Substitutions in a minibinder against an ABC transporter domain

The surface covered by the binder spanned several helices, strands and loops, with a mixture of hydrophobic, polar and charged side chains. It belonged to an ABC transporter domain-containing protein from the Terrabacteria group. All structures and binding outcomes here were predicted by computation, and none came from an assay.

Target: MSDISYSFEKGKLYAITGRSGAGKTTLLSLICGLATPTSGSILLNGKDISSLNRYDYRSHDIGVIFQSFNLLPKLTARENVILSMDIAGYPCEDKKAHADEVLKKVALGQKEADRRILKLSGGQQRVAIARALSYSPQILVADEPTGNLDPDTQNEIMKIFLNLAHEDGRCVILVTHSKEVAAAADEVYRL

Starting binder, 84 residues: MYTEKEVEELMEKLDKLGESGNATEEELKKVLDEYGKVAEDVGFNYKEIVEQILEEKDIVIRYIIAAYFGSGVGKAYLKRLKNR

The predicted pose of the binder on its target:
Amino acid sequence: MSDISYSFEKGKLYAITGRSGAGKTTLLSLICGLATPTSGSILLNGKDISSLNRYDYRSHDIGVIFQSFNLLPKLTARENVILSMDIAGYPCEDKKAHADEVLKKVALGQKEADRRILKLSGGQQRVAIARALSYSPQILVADEPTGNLDPDTQNEIMKIFLNLAHEDGRCVILVTHSKEVAAAADEVYRL
Amino acid sequence: MYTEKEVEELMEKLDKLGESGNATEEELKKVLDEYGKVAEDVGFNYKEIVEQILEEKDIVIRYIIAAYFGSGVGKAYLKRLKNR
């Protein structure tokens, strides 16, 4: 793993594009703090992520959204979000109220919050985003977050990510094959 | 009961499996089962998480997910030890 240098800034949405097997998964492992680059650096707001405590980084600073592993299917939407808060050790007096507040950010209401994932009519990707948001990370990383969605749902999910970057001031990084996602991004990195 | 050092060593062991890129599913499951014991002490139902992790087809994504959850569980346990 050499010659990888990227800079990511809060308030922007980035698309990382390239062919499958072009090192997207390797870059994900670097951004997620599982591995360090042999040479080069990954900067978040000018700071090299390798200088951070990697366990604190993964627990508090970054939220990760995966296309294939998003949710525990036997749990409700609310329970999935609360689990993420518990794992992060997020200080919260009323976890149910906070989880419901986060779910509202992805346009899921109280009735959807109580539904088991398998019985939720659409909206599984929205719950995955809410789960990643639950402990207020400054960075969000998503792997092919719209890859299996119909066009209208893709547009709604992209609006959520754009708002998280532009309105909430987070750093949003989307790894994708989608030309539409890349066209909506503030910056595009090609692998 | 796990000591601070034992939990920290378990967290590092999982990270090294992910960095190596050549760990077997059996090696990963062994480490995840040990996390299950730690997770139970802090009140998490880790069995369902382990099942989901082992079903992920992309081995690098599998290790990213495993390390992500393992870091959270390990940190939660260490916080409880510090507060005792």
């Amino acid at each position: 793993m050499s010659d990888i240098s990227y800079s990511f800034e809060k308030g922007k949405l980035y698309a990382i594009t390239g062919r499958s097997g072009a090192g997207k998964t390797t870059l994900l492992s670097l951004i997620c703090g599982l591995a360090t680059p042999t040479s080069g650096s990954i900067l978040l707001n000018g700071k090299d992520i390798s200088s951070l405590n990697r366990y604190d980084y993964r627990s508090h600073d970054i939220g990760v959204i995966f296309q294939s592993f998003n949710l525990l299917p036997k749990l409700t939407a609310r329970e999935n979000v609360i689990l993420s808060m518990d794992i992060a050790g997020y200080p919260c007096e009323d976890k149910k109220a906070h989880a419901d507040e986060v779910l509202k950010k992805v346009a899921l209401g109280q009735k959807e919050a109580d539904r088991r994932i398998l019985k939720l009519s659409g909206g599984q990707q929205r719950v995955a985003i809410a789960r990643a948001l639950s402990y207020s990370p400054q960075i969000l990383v998503a792997d092919e977050p719209t890859g299996n969605l119909d066009p209208d749902t893709q547009n709604e999910i992209m609006k959520i990510f754009l708002n998280l970057a532009h309105e909430d001031g987070r750093c949003v990084i989307l790894v994708t094959h989608s030309k539409e996602v890349a066209a909506a991004a503030d910056e595009v990195y090609r692998l | 009961m796990y000591t601070e050092k034992e939990v920290e060593e378990l967290m590092e062991k999982l990270d090294k499996l992910g960095e190596s890129g050549n760990a077997t599913e059996e090696e990963l499951k062994k480490v995840l089962d040990e996390y299950g014991k730690v997770a139970e002490d802090v009140g998490f139902n880790y069995k369902e998480i382990v099942e989901q992790i082992l079903e992920e087809k992309d081995i690098v994504i599998r290790y990213i997910i495993a390390a992500y959850f393992g870091s959270g569980v390990g940190k939660a346990y260490l916080k409880r030890l510090k507060n005792r």

Each trial altered the template, meaning the best binder so far.

Trial 1. V60Q and S71W changed helix 4 of the starting binder, which had no reliable placement on the target. After these substitutions, predicted affinity was lower. The variant could not be placed either, so no contacts explained the drop.

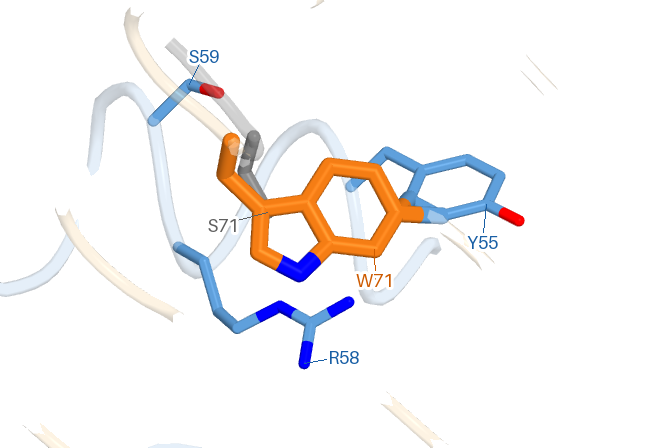
S71W near target Y55, R58 and S59, with the old side chain gray, the new one orange and target residues blue. These views use one predicted model apiece and draw its polar contacts as dashes; some don't hold up in repeat predictions, and the text doesn't count them.

Trial 2. G72Q added a side chain to helix 4, where glycine had no assignable contacts. The variant's modelled binding far outperformed the template's, and it became the new template. Q72 lay against target S59, I87, A88 and Y135 and hydrogen-bonded to Y135. Its reach and polar tip probably helped anchor the helix in this mixed patch.

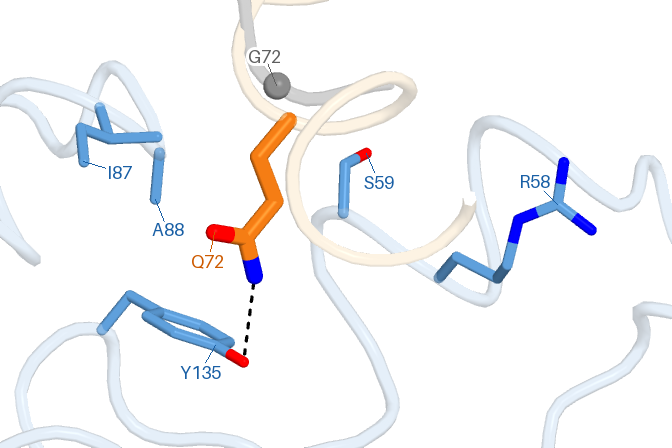
G72Q among target S59, I87, A88 and Y135.

Trial 3. I64L and Q72A altered helix 4, where I64 touched target L28, S29, C32 and F66, and Q72 bonded to target Y135. The pair likely made a far looser binder. No dependable pose remained. Shortening Q72 was a plausible cause, but the leucine's different branching could have contributed.

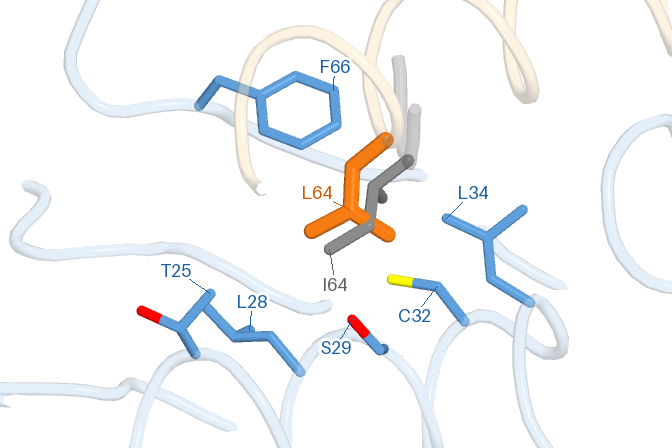
I64L beside target L28, S29, C32 and F66.

Trial 4. E12F replaced a helix 1 residue grazing target Y55, and I65E a helix 4 residue touching target F66 and N70. Carrying both, the binder was expected to attach about as firmly, and the template stayed. F12 remained peripheral, while E65 kept the F66 contact and hydrogen-bonded to N70, suggesting room for polarity there.

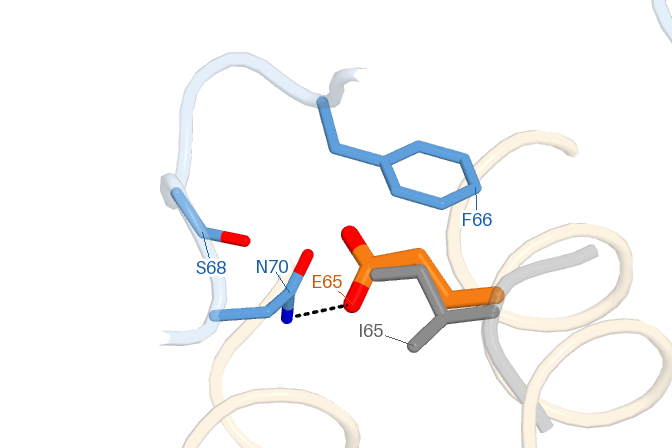
I65E with target F66, S68 and N70.

Trial 5. I65A and Y68Q changed helix 4. I65 met target F66 and N70, while Y68 covered target G63, V64 and F66 and hydrogen-bonded to Y135 and the V64 backbone. Predicted affinity afterward was lower. A65 touched only target F69. Q68 retained V64 and Y135 and bonded to the target backbone at R58 and I62. Losing F66 at both positions may have hurt, though neither substitution was isolated.

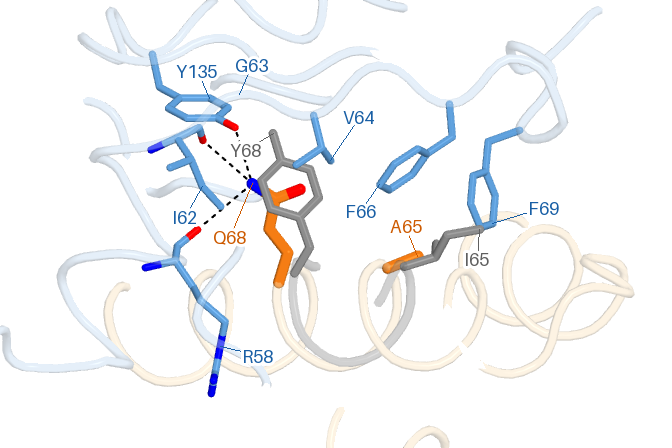
Y68Q and I65A near target R58, V64, F66, F69 and Y135.

Trial 6. D15M replaced a helix 1 aspartate that formed salt bridges with target R54 and R58 and a hydrogen bond with Y55. Modelled binding fell far short of the template's. The binder no longer docked convincingly, probably because neutral methionine could not pair with the arginines.

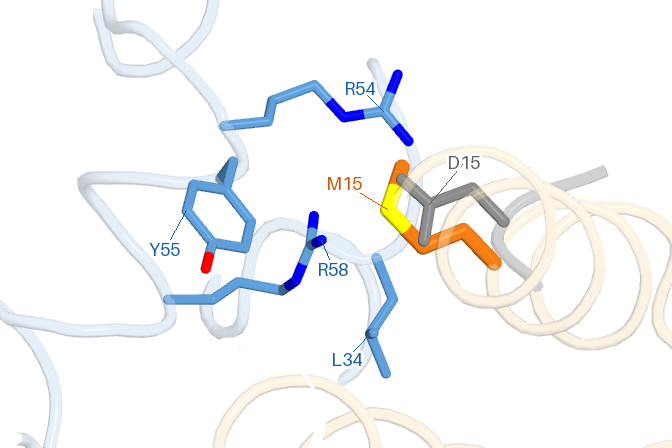
D15M beside target R54, Y55 and R58.

Trial 7. Q72H and K79L both lay in helix 4, where Q72 occupied the patch around target I87 and K79 brushed target G89 and P91. Together they were predicted to loosen binding. H72 kept the bond to target Y135 but lost A88, and L79 only skimmed G89. The rigid histidine ring may have fitted less well, although its effect was not separated.

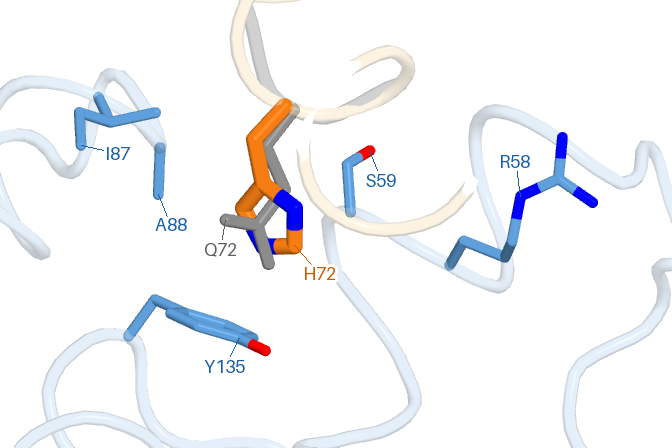
Q72H among target S59, I87, A88 and Y135.

Trial 8. G18Y changed a helix 1 glycine lacking steady contacts, and Y68Q replaced the ring over target G63, V64 and F66. With both, the binder was expected to attach more firmly, and both were carried forward. Y18 reached target L34, while Q68 bonded to target Y135 and the R58 and I62 backbone. Binder Q72 lost its Y135 bond. New packing and backbone bonds probably outweighed the losses, but neither substitution could be credited alone.

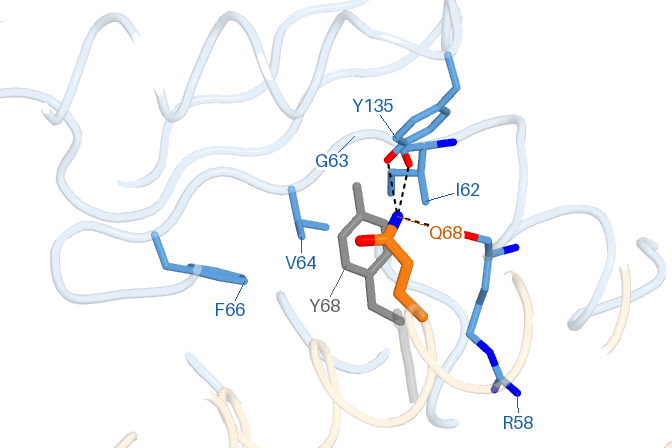
Y68Q with target R58, I62, V64 and Y135.

Trial 9. I61V and I65K replaced two helix 4 isoleucines on target F66, the latter also touching target F69. Computed affinity was about the same, so neither was kept. Both new residues retained F66, and K65 hydrogen-bonded to target S68 and N70. The cost of stripping water from lysine may have offset those bonds.

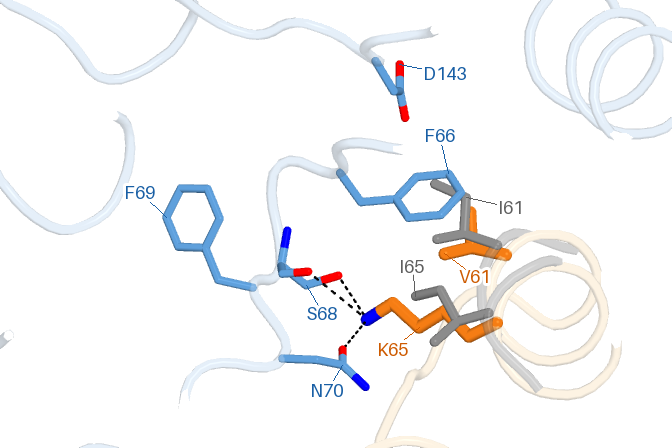
I65K and I61V near target F66, S68, F69 and N70.

Trial 10. G36L changed a helix 2 position without steady target contact, and F44L a loop residue resting on target L83 and I87. The variant outperformed the template in predicted binding and replaced it. Neither leucine consistently touched the target, but binder Y46 now met L83 and I87. Loop rearrangement or a steadier helix 2 might have helped, though the contacts did not settle this.

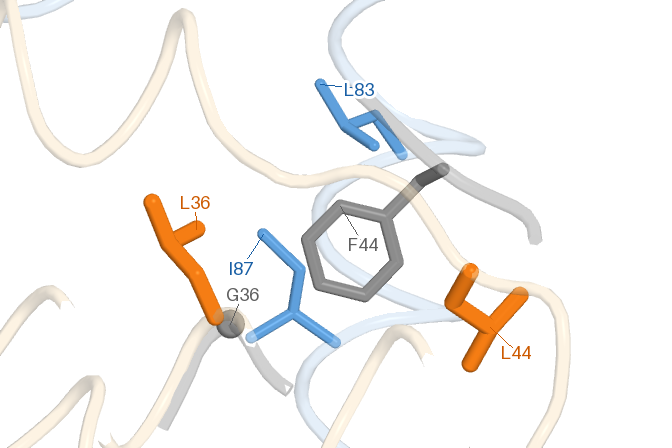
F44L and G36L with target L83 and I87.

Trial 11. E56T shortened a loop residue hydrogen-bonded to target S68. It was predicted to make the binder neither tighter nor looser, and was not kept. T56 merely grazed target N70, suggesting that the lost bond had contributed little.

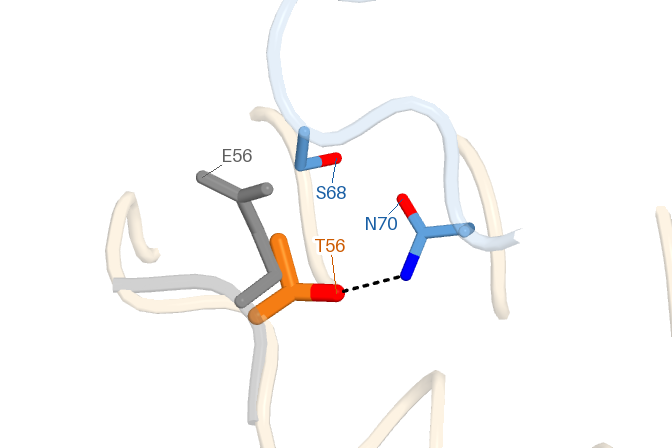
E56T beside target S68 and N70.

Trial 12. Y18I and Q72A replaced the tyrosine on target L34 and the glutamine on target S59, I87 and A88. Carrying them, the binder was expected to hold less firmly. I18 still touched L34, whereas A72 kept only I87 and lost a hydrogen bond to the S59 backbone. That truncation seemed the likelier cause, without being isolated.

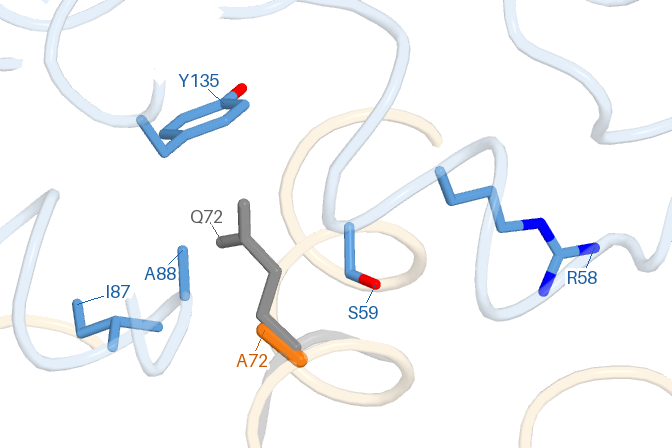
Q72A among target S59, I87 and A88.

Trial 13. V60T and S71Q altered helix 4, where V60 touched target T25 and S71 sat against target Y55, hydrogen-bonding to R58 and, through its backbone, S59. Afterward, predicted affinity was lower. T60 kept its contact, while Q71 lay against Y55 and R58 without either bond. Position 71 may have needed a small residue, though added polarity at 60 could also have mattered.

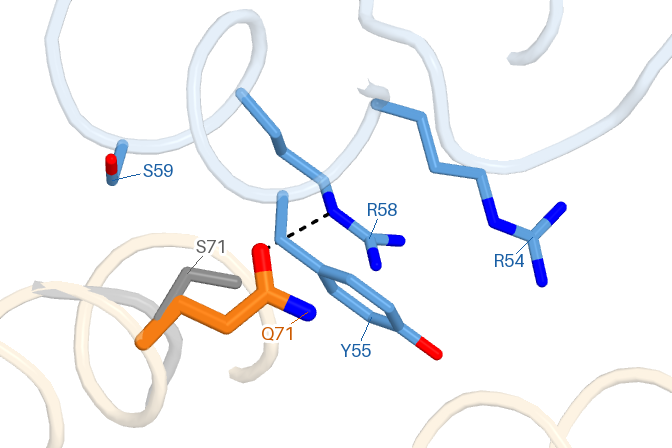
S71Q near target Y55, R58 and S59.

Trial 14. I64Y enlarged the helix 4 residue seated against target L28, S29, C32 and F66. Modelled binding underperformed the template's. Y64 gained target V64 but lost L28 and S29, suggesting that the bulky ring suited this mostly hydrophobic site poorly.

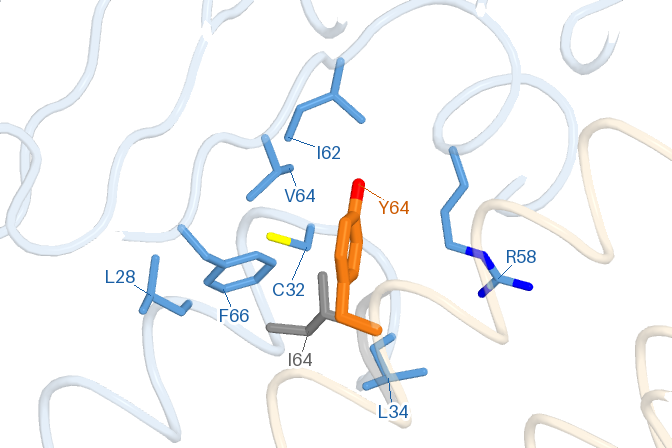
I64Y beside target L28, C32, V64 and F66.

Trial 15. D58N changed a loop residue skimming target T25, and Q68H the glutamine bonded to target Y135 and the R58 and I62 backbone. The pair likely left binding neither tighter nor looser, and the template stood. N58 stayed marginal, and H68 preserved all three hydrogen-bond partners, which probably explained the tie.

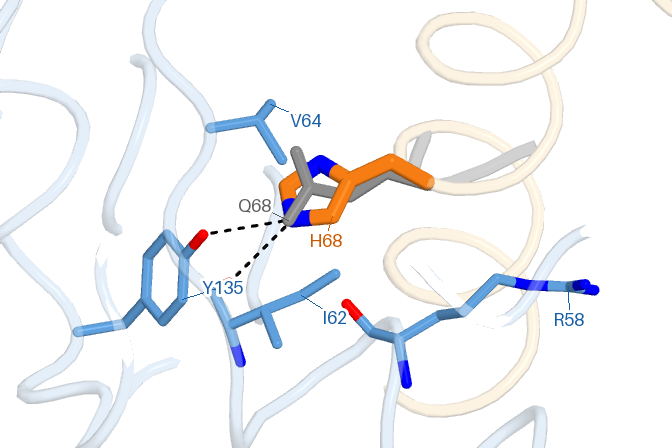
Q68H with target R58, I62, V64 and Y135.

The best design came from trial 10 and carried G18Y, G36L, F44L, Y68Q and G72Q. Its predicted binding far exceeded the starting binder's, and its interface was modelled with confidence.

Final binder: MYTEKEVEELMEKLDKLYESGNATEEELKKVLDEYLKVAEDVGLNYKEIVEQILEEKDIVIRYIIAAQFGSQVGKAYLKRLKNR

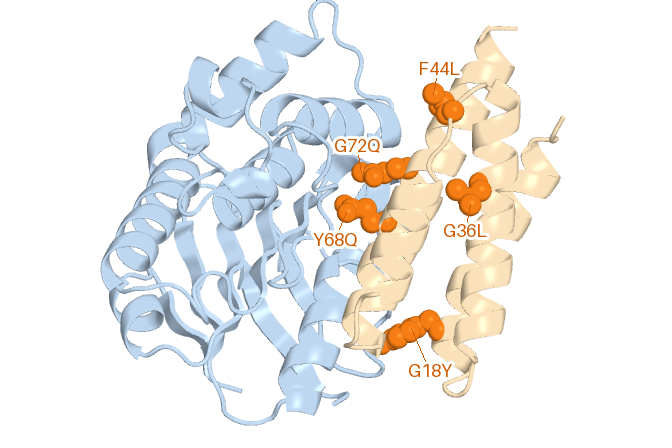
The final complex, with the target pale blue, the binder pale orange and side chains differing from the start as orange spheres.

Overall, the predictions favored an interface built on binder helix 4 and supported by helix 1. The clearest preferences were aspartate at 15, facing target R54 and R58, glutamine at 72, reaching target S59, I87 and A88, and isoleucine at 64, against target L28, C32 and F66. Paired substitutions pointed less firmly to a small hydrogen-bonding residue at 71, glutamine or histidine at 68, a side chain at 18 able to cover target L34, and binder Y46 against target L83 and I87. Binder position 65 tolerated long charged residues, and 56 accepted threonine. The changes to avoid were removing the charge at 15, placing a bulky ring at 64 and, probably, shortening 72 or enlarging 71.